# Side-chain swaps in a minibinder against a universal stress protein

The target was a universal stress protein, and its site comprised a β-strand with neighbouring loops and helices. The binder was a 63-residue minibinder.

Target sequence: MPYHHILVAVDLTEECDPVIHRARELSVSNSAKLSLVHIVEPMAMAFGGDVPMDLSQLQQQQFDQAKERLDRLITKYPELSKEYSHLTYGQPRQEIHHLAKEQECDLIVVGSHGRHGLALLLGSTANDVLHGAPCDVLAVHLVKR

Starting binder sequence: MKKRRYRVRPLDDIEIYFRVSNDGGEVIVESDEPFDVIFSIVDPDDVDESINTVYIDLDEEEQ

Folding the sequences together gives this model.
């Protein structure tokens, strides 16, 4: 296994644990650094009924919640650290690629939902990350939706 | 535009199947059991032609 720096991208849901576990296994077997990233997507449209919402307050609340969840996740896994864990705004594909280039990661690990043992390539997060990826990509199968 | 070639294989030693989707010529990877898939960037000119190796070419998207 030739990897030296692994970047795992997670969505901070309960489904991220299988993705992190797989990335940790590879980190140990390759003696590789392990970095983690979560990307908070800007709200493209957020119309709640008759009155437009204040999107900046909602995005700040979303970011603060993500930060809190990320901090708990770092505490849960001793291989993770605040120094190697990243929280950014943006589009997942673009931000994951940018960080992987910047940190010279040679493997990106993402979760992907399959249906009933069906292909993971169509419409998956892994497929989006693959387009233009600067390094290898591992798609970790998430058996539950 | 530029294409990126990937070698596609299951991370674990499991049986997988490949088929082409109806609406775009996309490759679908299937298995009767959960599996993780690794996509390794390879040099288009330096291809291993083993019978257990599948390659895909993806365009770099600018969308």
């Amino acid at each position: 296994m030739p990897y030296h720096h692994i970047l795992v991208a997670v969505d901070l849901t309960e489904e991220c644990d299988p993705v992190i576990h797989r990335a940790r296994e590879l980190s140990v077997s390759n003696s590789a650094k392990l970095s983690l990233v979560h990307i908070v997507e800007p709200m493209a449209m957020a119309f709640g009924g008759d009155v437009p919402m204040d999107l900046s307050q909602l995005q700040q609340q979303q970011f603060d919640q993500a930060k809190e969840r990320l901090d708990r996740l770092i505490t849960k896994y001793p291989e993770l650290s605040k120094e190697y864990s990243h929280l950014t705004y943006g589009q997942p594909r673009q931000e994951i690629h940018h960080l992987a280039k910047e940190q010279e990661c040679d493997l990106i690990v993402v979760g992907s939902h399959g249906r009933h043992g069906l292909a993971l390539l169509l419409g998956s997060t892994a497929n989006d990350v693959l387009h233009g990826a600067p390094c290898d990509v591992l798609a970790v199968h998430l058996v539950k939706r | 535009m530029k294409k990126r070639r990937y070698r596609v294989r299951p991370l674990d030693d499991i049986e997988i199947y490949f088929r082409v989707s109806n609406d775009g010529g996309e490759v679908i990877v299937e298995s009767d059991e959960p599996f993780d898939v690794i996509f390794s960037i390879v040099d288009p000119d330096d291809v291993d032609e083993s019978i257990n190796t599948v390659y895909i070419d993806l365009d770099e998207e600018e969308q």

Initially, binder strand 4 paired with the target strand around V137 and A139, flanked by hydrophobic contacts with target L130 and salt bridges to target R22. All structures and changes in binding described here were computed, not measured. Each step modified the parent sequence, meaning the best design up to that point. Residues belong to the binder unless marked as the target's.

## Step 1. E30S, F35N and F39I

E30S, F35N and F39I gave a design predicted to be a poorer binder than the parent sequence. Originally, E30 had rested against target A119, F35 against target L120 and F39 against target L130. The variant could not be placed reliably on the target. Losing two aromatic rings may have thinned the hydrophobic contact, although no swap was tested alone.

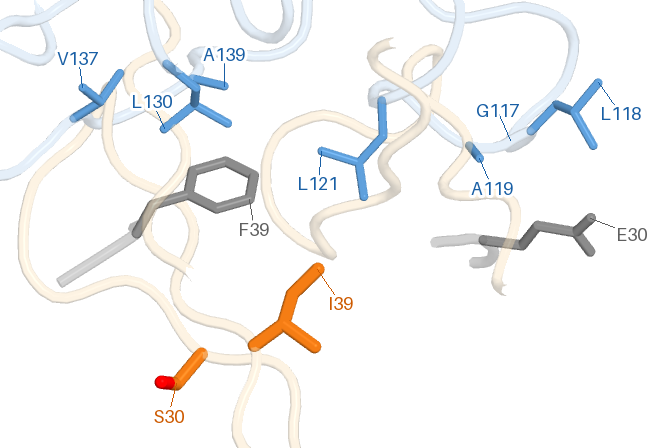
F39I and E30S overlaid on the parent pose near target A119, L130 and V137, with old side chains gray, new ones orange and target residues blue. These views use one predicted model apiece and draw its polar contacts as dashes; a bond that most other predictions lack is treated as absent in the text.

## Step 2. Y6H, S21A and D36E

Predicted affinity after Y6H, S21A and D36E was reduced, and the binding geometry became uncertain. Y6 had packed against target L130 and hydrogen-bonded to its backbone, whereas S21 had no stable contact. Loop residue D36 had formed a salt bridge with target R22 while engaging target V140 and H141. Glutamate retains the charge, but its extra length may have suited that arrangement less well.

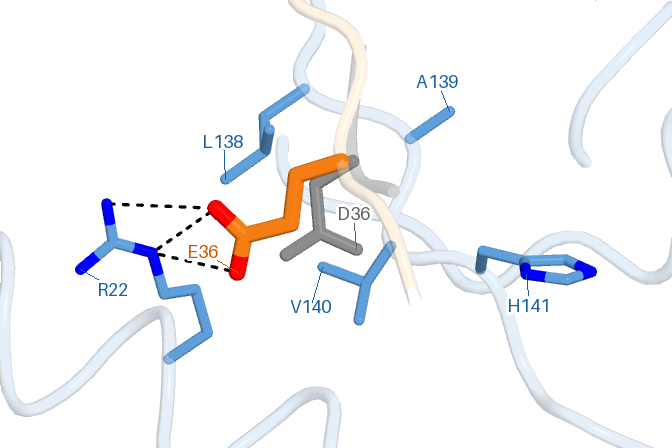
D36E beside target R22, V140 and H141.

## Step 3. V29I, P34V and L58I

V29I, P34V and L58I were predicted to strengthen binding, and all were carried forward. Loop residue V34 packed against target H141, which proline had only grazed. In strand 5, I58 kept target L130 and added target H131, while E61 lost its packing there. I29 remained marginal. Closer contact with the two histidines plausibly helped, but the contributions could not be separated.

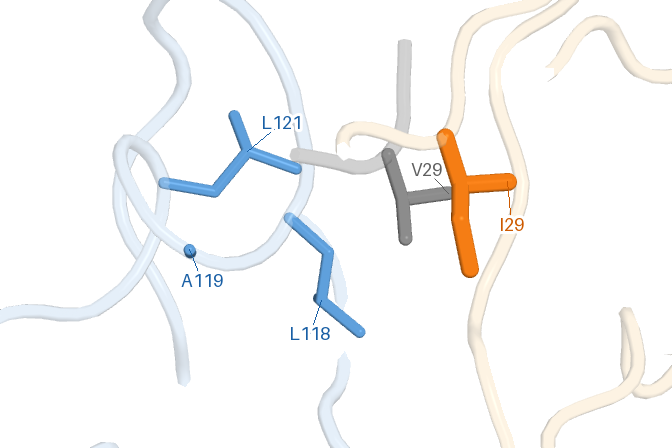
V29I near target L118, A119 and L121.

## Step 4. V34A

V34A yielded a binder expected to be on par with the parent sequence, and was not kept. Alanine only brushed target L118 and H141, giving up valine's packing against the latter. That contact alone therefore seemed to contribute little.

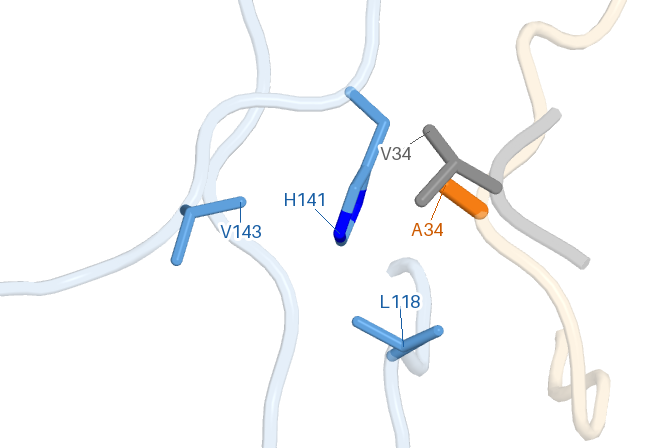
V34A with target L118, H141 and V143.

## Step 5. I28Y

Computed affinity after I28Y was essentially unchanged, so isoleucine stayed. At this strand 3 position, isoleucine had skimmed target L120, whereas tyrosine lay against target A119. The added packing brought no evident advantage.

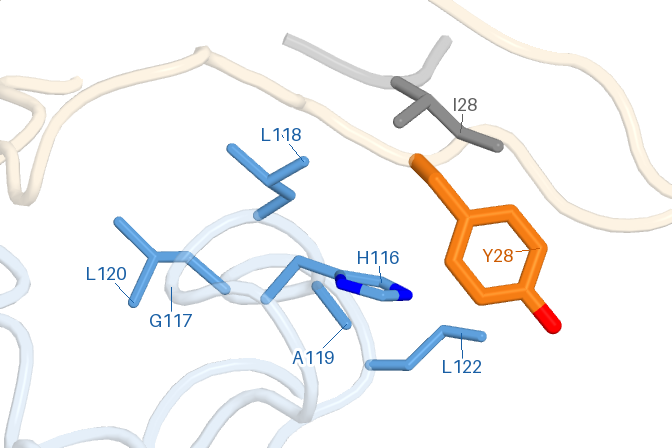
I28Y near target A119 and L120.

## Step 6. E30I, V37E and E60R

E30I, V37E and E60R were predicted to weaken binding greatly, leaving no dependable model of the complex. E30 and E60 had made only glancing contacts, but V37 had shared a backbone hydrogen bond with target A139. A charge within the strand pairing, where shedding water would be costly, was a plausible but unisolated cause.

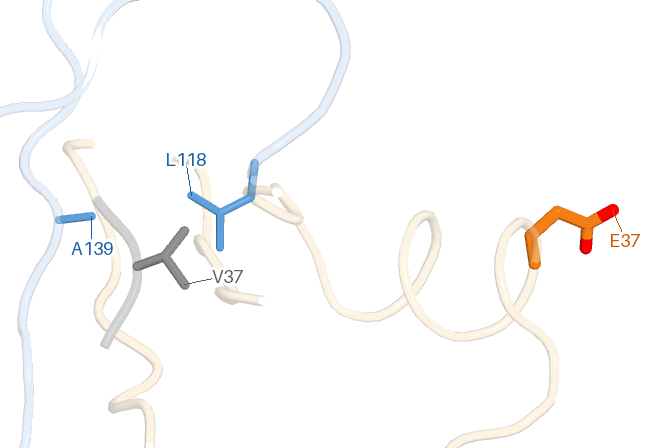
V37E overlaid on the parent pose beside target L118 and A139.

## Step 7. F39M, D59W and E61H

F39M, D59W and E61H produced a far poorer predicted binder than the parent sequence, with no well-defined placement. F39 had packed against target L130 and V137 and paired with the latter's backbone, while D59 and E61 had scarcely reached target H131. Flexible methionine may have replaced the ring poorly, though the bulky tryptophan could also have interfered.

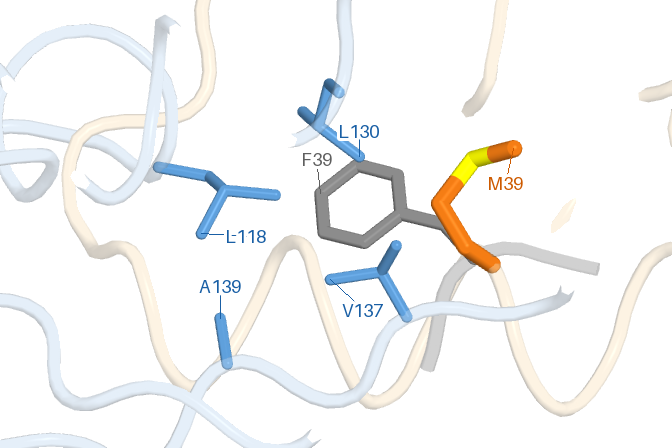
F39M on the parent pose among target L118, L130 and V137.

## Step 8. Y6F, V37T and I38V

Modelled affinity after Y6F, V37T and I38V improved, and the variant became the parent sequence. F6 still packed against target L130 without tyrosine's hydrogen bond, suggesting that the hydroxyl was dispensable. T37 kept the backbone bond to target A139 and gained contact with target L118, while the shorter V38 largely withdrew from target Y3. Elsewhere, E62 formed a salt bridge with target R93. The gain could be assigned only to the group.

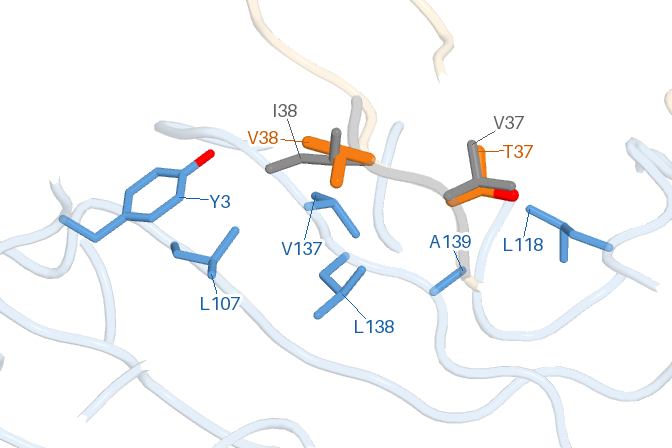
V37T and I38V with target Y3, L118, L138 and A139.

## Step 9. F6W, S40Y and E60H

F6W, S40Y and E60H were computed to weaken binding sharply, and the new contacts could not be established. F6 had lain against target L130, while S40 and E60 had lightly touched target D136 and G132, respectively. Larger side chains at positions 6 and 40 may have crowded the paired strands.

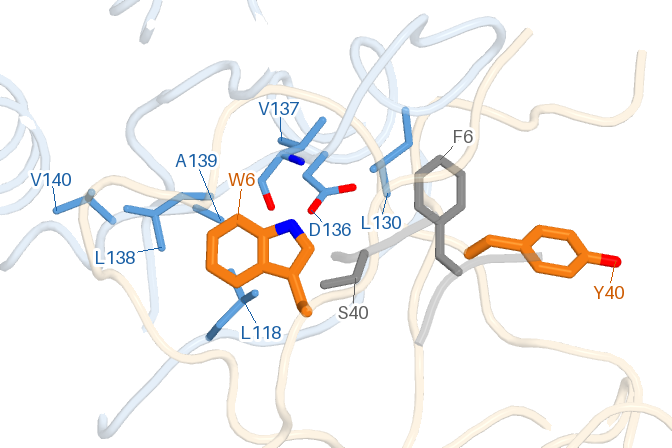
S40Y and F6W superimposed on the parent pose near target L130 and D136.

## Step 10. E26R, I41P and Y55F

With E26R, I41P and Y55F, the binder was predicted to be poorer than the parent sequence. P41 packed against target C135 and D136 but lacked isoleucine's backbone hydrogen bond to the latter. Position 26 shifted from target L121 to target A119, and position 55 stayed out of steady contact. L11 gained packing with target L26 and S40 a hydrogen bond to target D136, while the E62 salt bridge disappeared. Either lost polar interaction might have mattered.

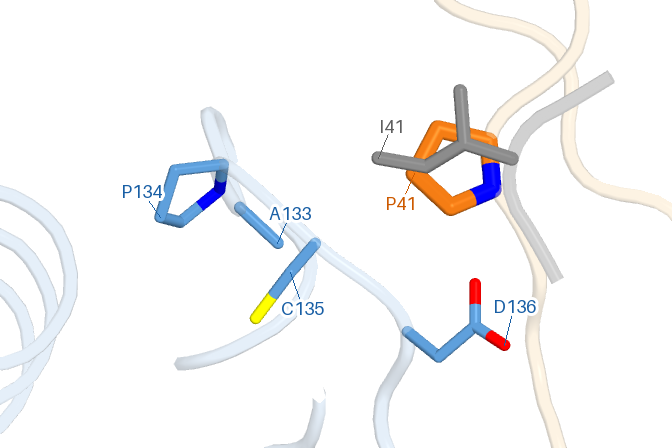
I41P beside target C135 and D136.

## Step 11. I41P

Predicted affinity after I41P alone was reduced. The backbone hydrogen bond from this strand 4 residue to target D136 was again lost, as expected for proline, which has no amide hydrogen to donate. New packing and an S40 hydrogen bond to the same aspartate apparently failed to compensate.

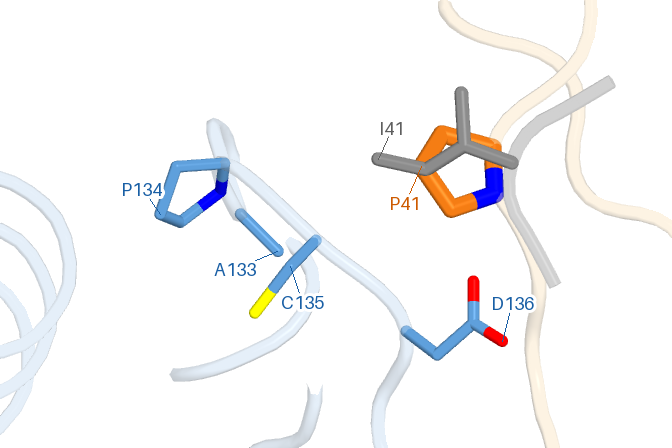
I41P with target A133, P134, C135 and D136.

## Step 12. E26S, S31T and D59Y

E26S, S31T and D59Y left modelled binding about the same and were not retained. None of the new residues held a steady contact. E26's packing against target L121 and the E62 salt bridge were lost, while E60 engaged target H131 and the backbone of target G132. These contacts were probably either minor or mutually offsetting.

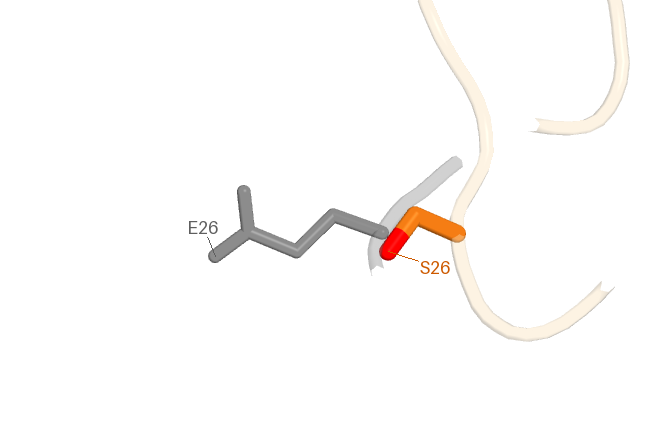
E26S with the parent binder laid onto the new pose and no target residue close enough to draw.

## Step 13. T37K

T37K gave a design expected to bind far more poorly than the parent sequence. Threonine had contacted target L118 and paired with the backbone of target A139, whereas the lysine variant had no trustworthy bound position. Together with the glutamate-containing variant of step 6, this suggested that long, charged side chains fitted badly where compact, β-branched ones had supported the strand.

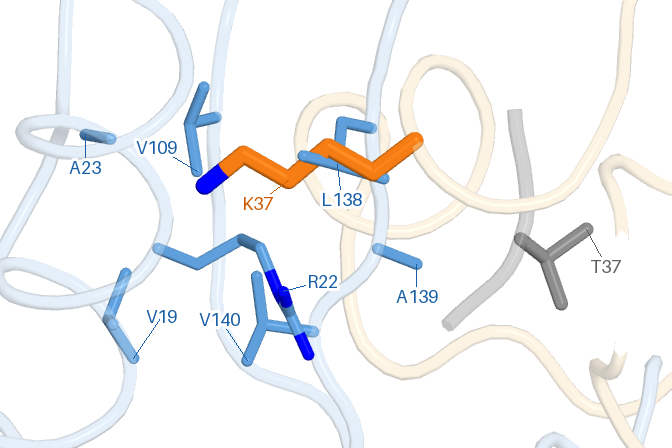
T37K on the parent pose near target R22, L138 and A139.

## Step 14. F6M, V34Y and D36Q

Computed affinity after F6M, V34Y and D36Q fell steeply, and no reliable interface emerged. F6 had contacted target L130, and V34 target H141. Neutral glutamine could not reproduce the D36 salt bridge to target R22, although removing a ring at position 6 or adding one at position 34 may also have contributed.

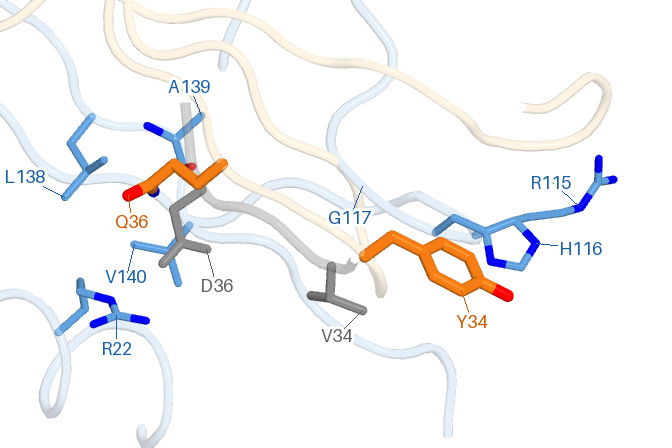
D36Q and V34Y overlaid on the parent pose near target R22, R115 and V140.

## Step 15. F35Y, D36F and F39A

F35Y, D36F and F39A were predicted to weaken binding severely, leaving the binder's placement unresolved. The swaps removed both the charge facing target R22 and the ring lying against target L118, L130 and V137. They also added a hydroxyl to F35, which had contacted target L118. The first two changes seemed the likelier causes.

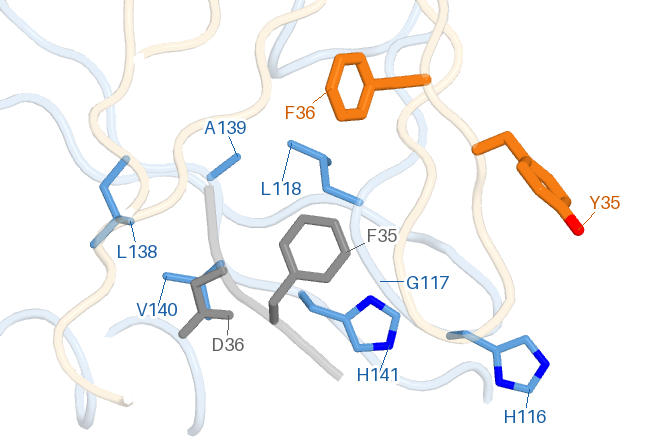
D36F and F35Y on the parent pose beside target L118, V140 and H141.

## Step 16. E26R, I41P and I51P

E26R, I41P and I51P made a poorer predicted binder than the parent sequence. R26 only grazed target L121, against which glutamate had packed, and loop position 51 had no stable contact before or after. Position 41 again lost its backbone bond to target D136 as S40 gained a hydrogen bond there, so I41P alone could have explained the decline.

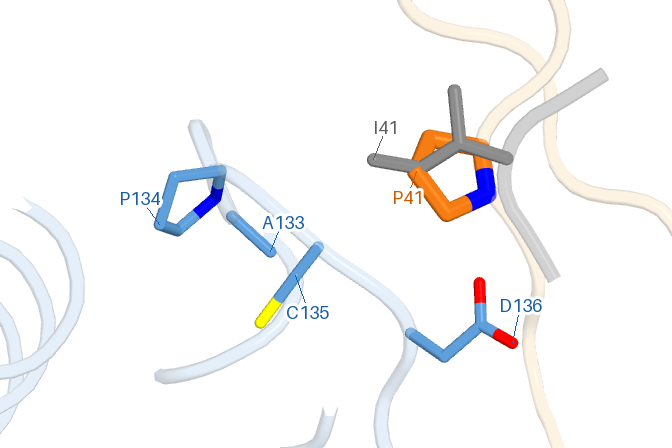
I41P near target P134, C135 and D136.

## Step 17. V38L, D59E and E62I

Modelled affinity after V38L, D59E and E62I was greatly reduced, with no credible bound arrangement. V38 and D59 had made only faint contacts. E62I removed the salt bridge to target R93, but step 12 had lost that bridge without net cost, so the contacts did not readily explain the drop. Leucine may have supported strand 4 less well than valine.

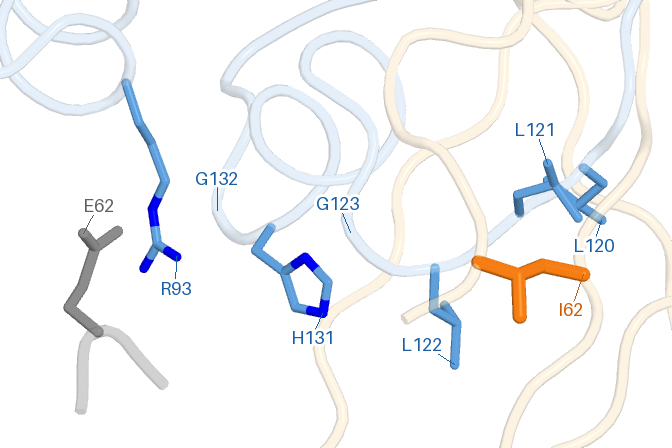
E62I superimposed on the parent pose near target R93 and H131.

## Step 18. D23V

D23V was predicted to strengthen binding greatly and was carried forward. Neither residue at this strand 2 position made steady contact with the target. Elsewhere, the backbones of G25 and V27 gained hydrogen bonds to target H131 and N127, respectively, and L11 reached target L26, while F39 lost its packing against target V137. Valine favors β-structure much more than aspartate does, so it may have acted indirectly by organizing the adjoining loop and strand 3.

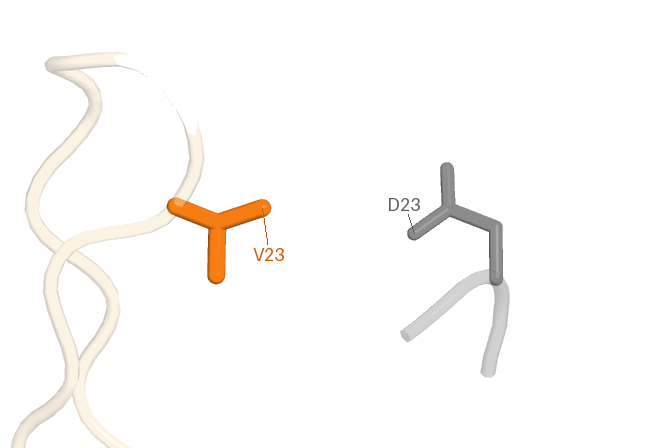
D23V with the parent binder laid onto the new pose and no target residue within drawing range.

## Step 19. T37V

T37V yielded a binder predicted to be poorer than the parent sequence. The backbone bond to target A139 persisted, but I29 lost its packing against target L120, and S31 and D32 lost their backbone hydrogen bonds to target R115. Because the two side chains are similar in shape, threonine's hydroxyl appeared to matter, although its local contacts did not show why.

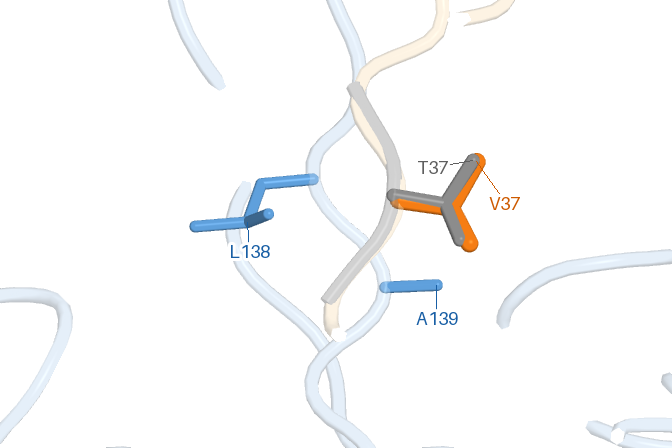
T37V beside target L138 and A139.

## The resulting design and the target's preferences

The best design came from step 18 and carried Y6F, D23V, V29I, P34V, V37T, I38V and L58I. It was predicted to bind far better than the starting design, through a confidently modelled interface.

Final binder sequence: MKKRRFRVRPLDDIEIYFRVSNVGGEVIIESDEVFDTVFSIVDPDDVDESINTVYIDIDEEEQ

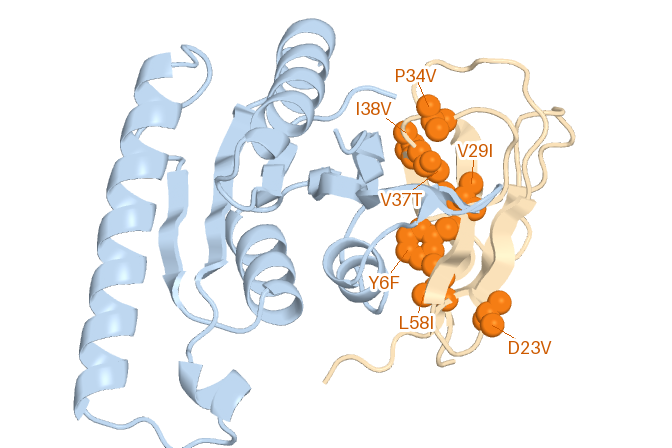
The final complex, with the target pale blue, the binder pale orange and side chains that differ from the start as orange spheres.

The predictions favored a binder strand whose backbone at positions 37, 39 and 41 bonded to target A139, V137 and D136, respectively. Position 37 did best with a small β-branched residue, threonine ahead of valine, and position 41 with an intact backbone amide. Around target L130, the favored side chains were hydrophobic: F6, V27, F39 and I58. Acidic D12 and D36 paired with target R22, with L11 packed alongside. I29, V34 and F35 covered target L120, and the backbones of S31 and D32 held target R115. The largest predicted gain came from valine at position 23, outside the interface itself.

The predictions most clearly disfavored lysine at position 37 and proline at position 41. They also argued against replacing D36 or F39, placing glutamate at position 37, or enlarging positions 6 and 40, although that evidence came only from combined swaps.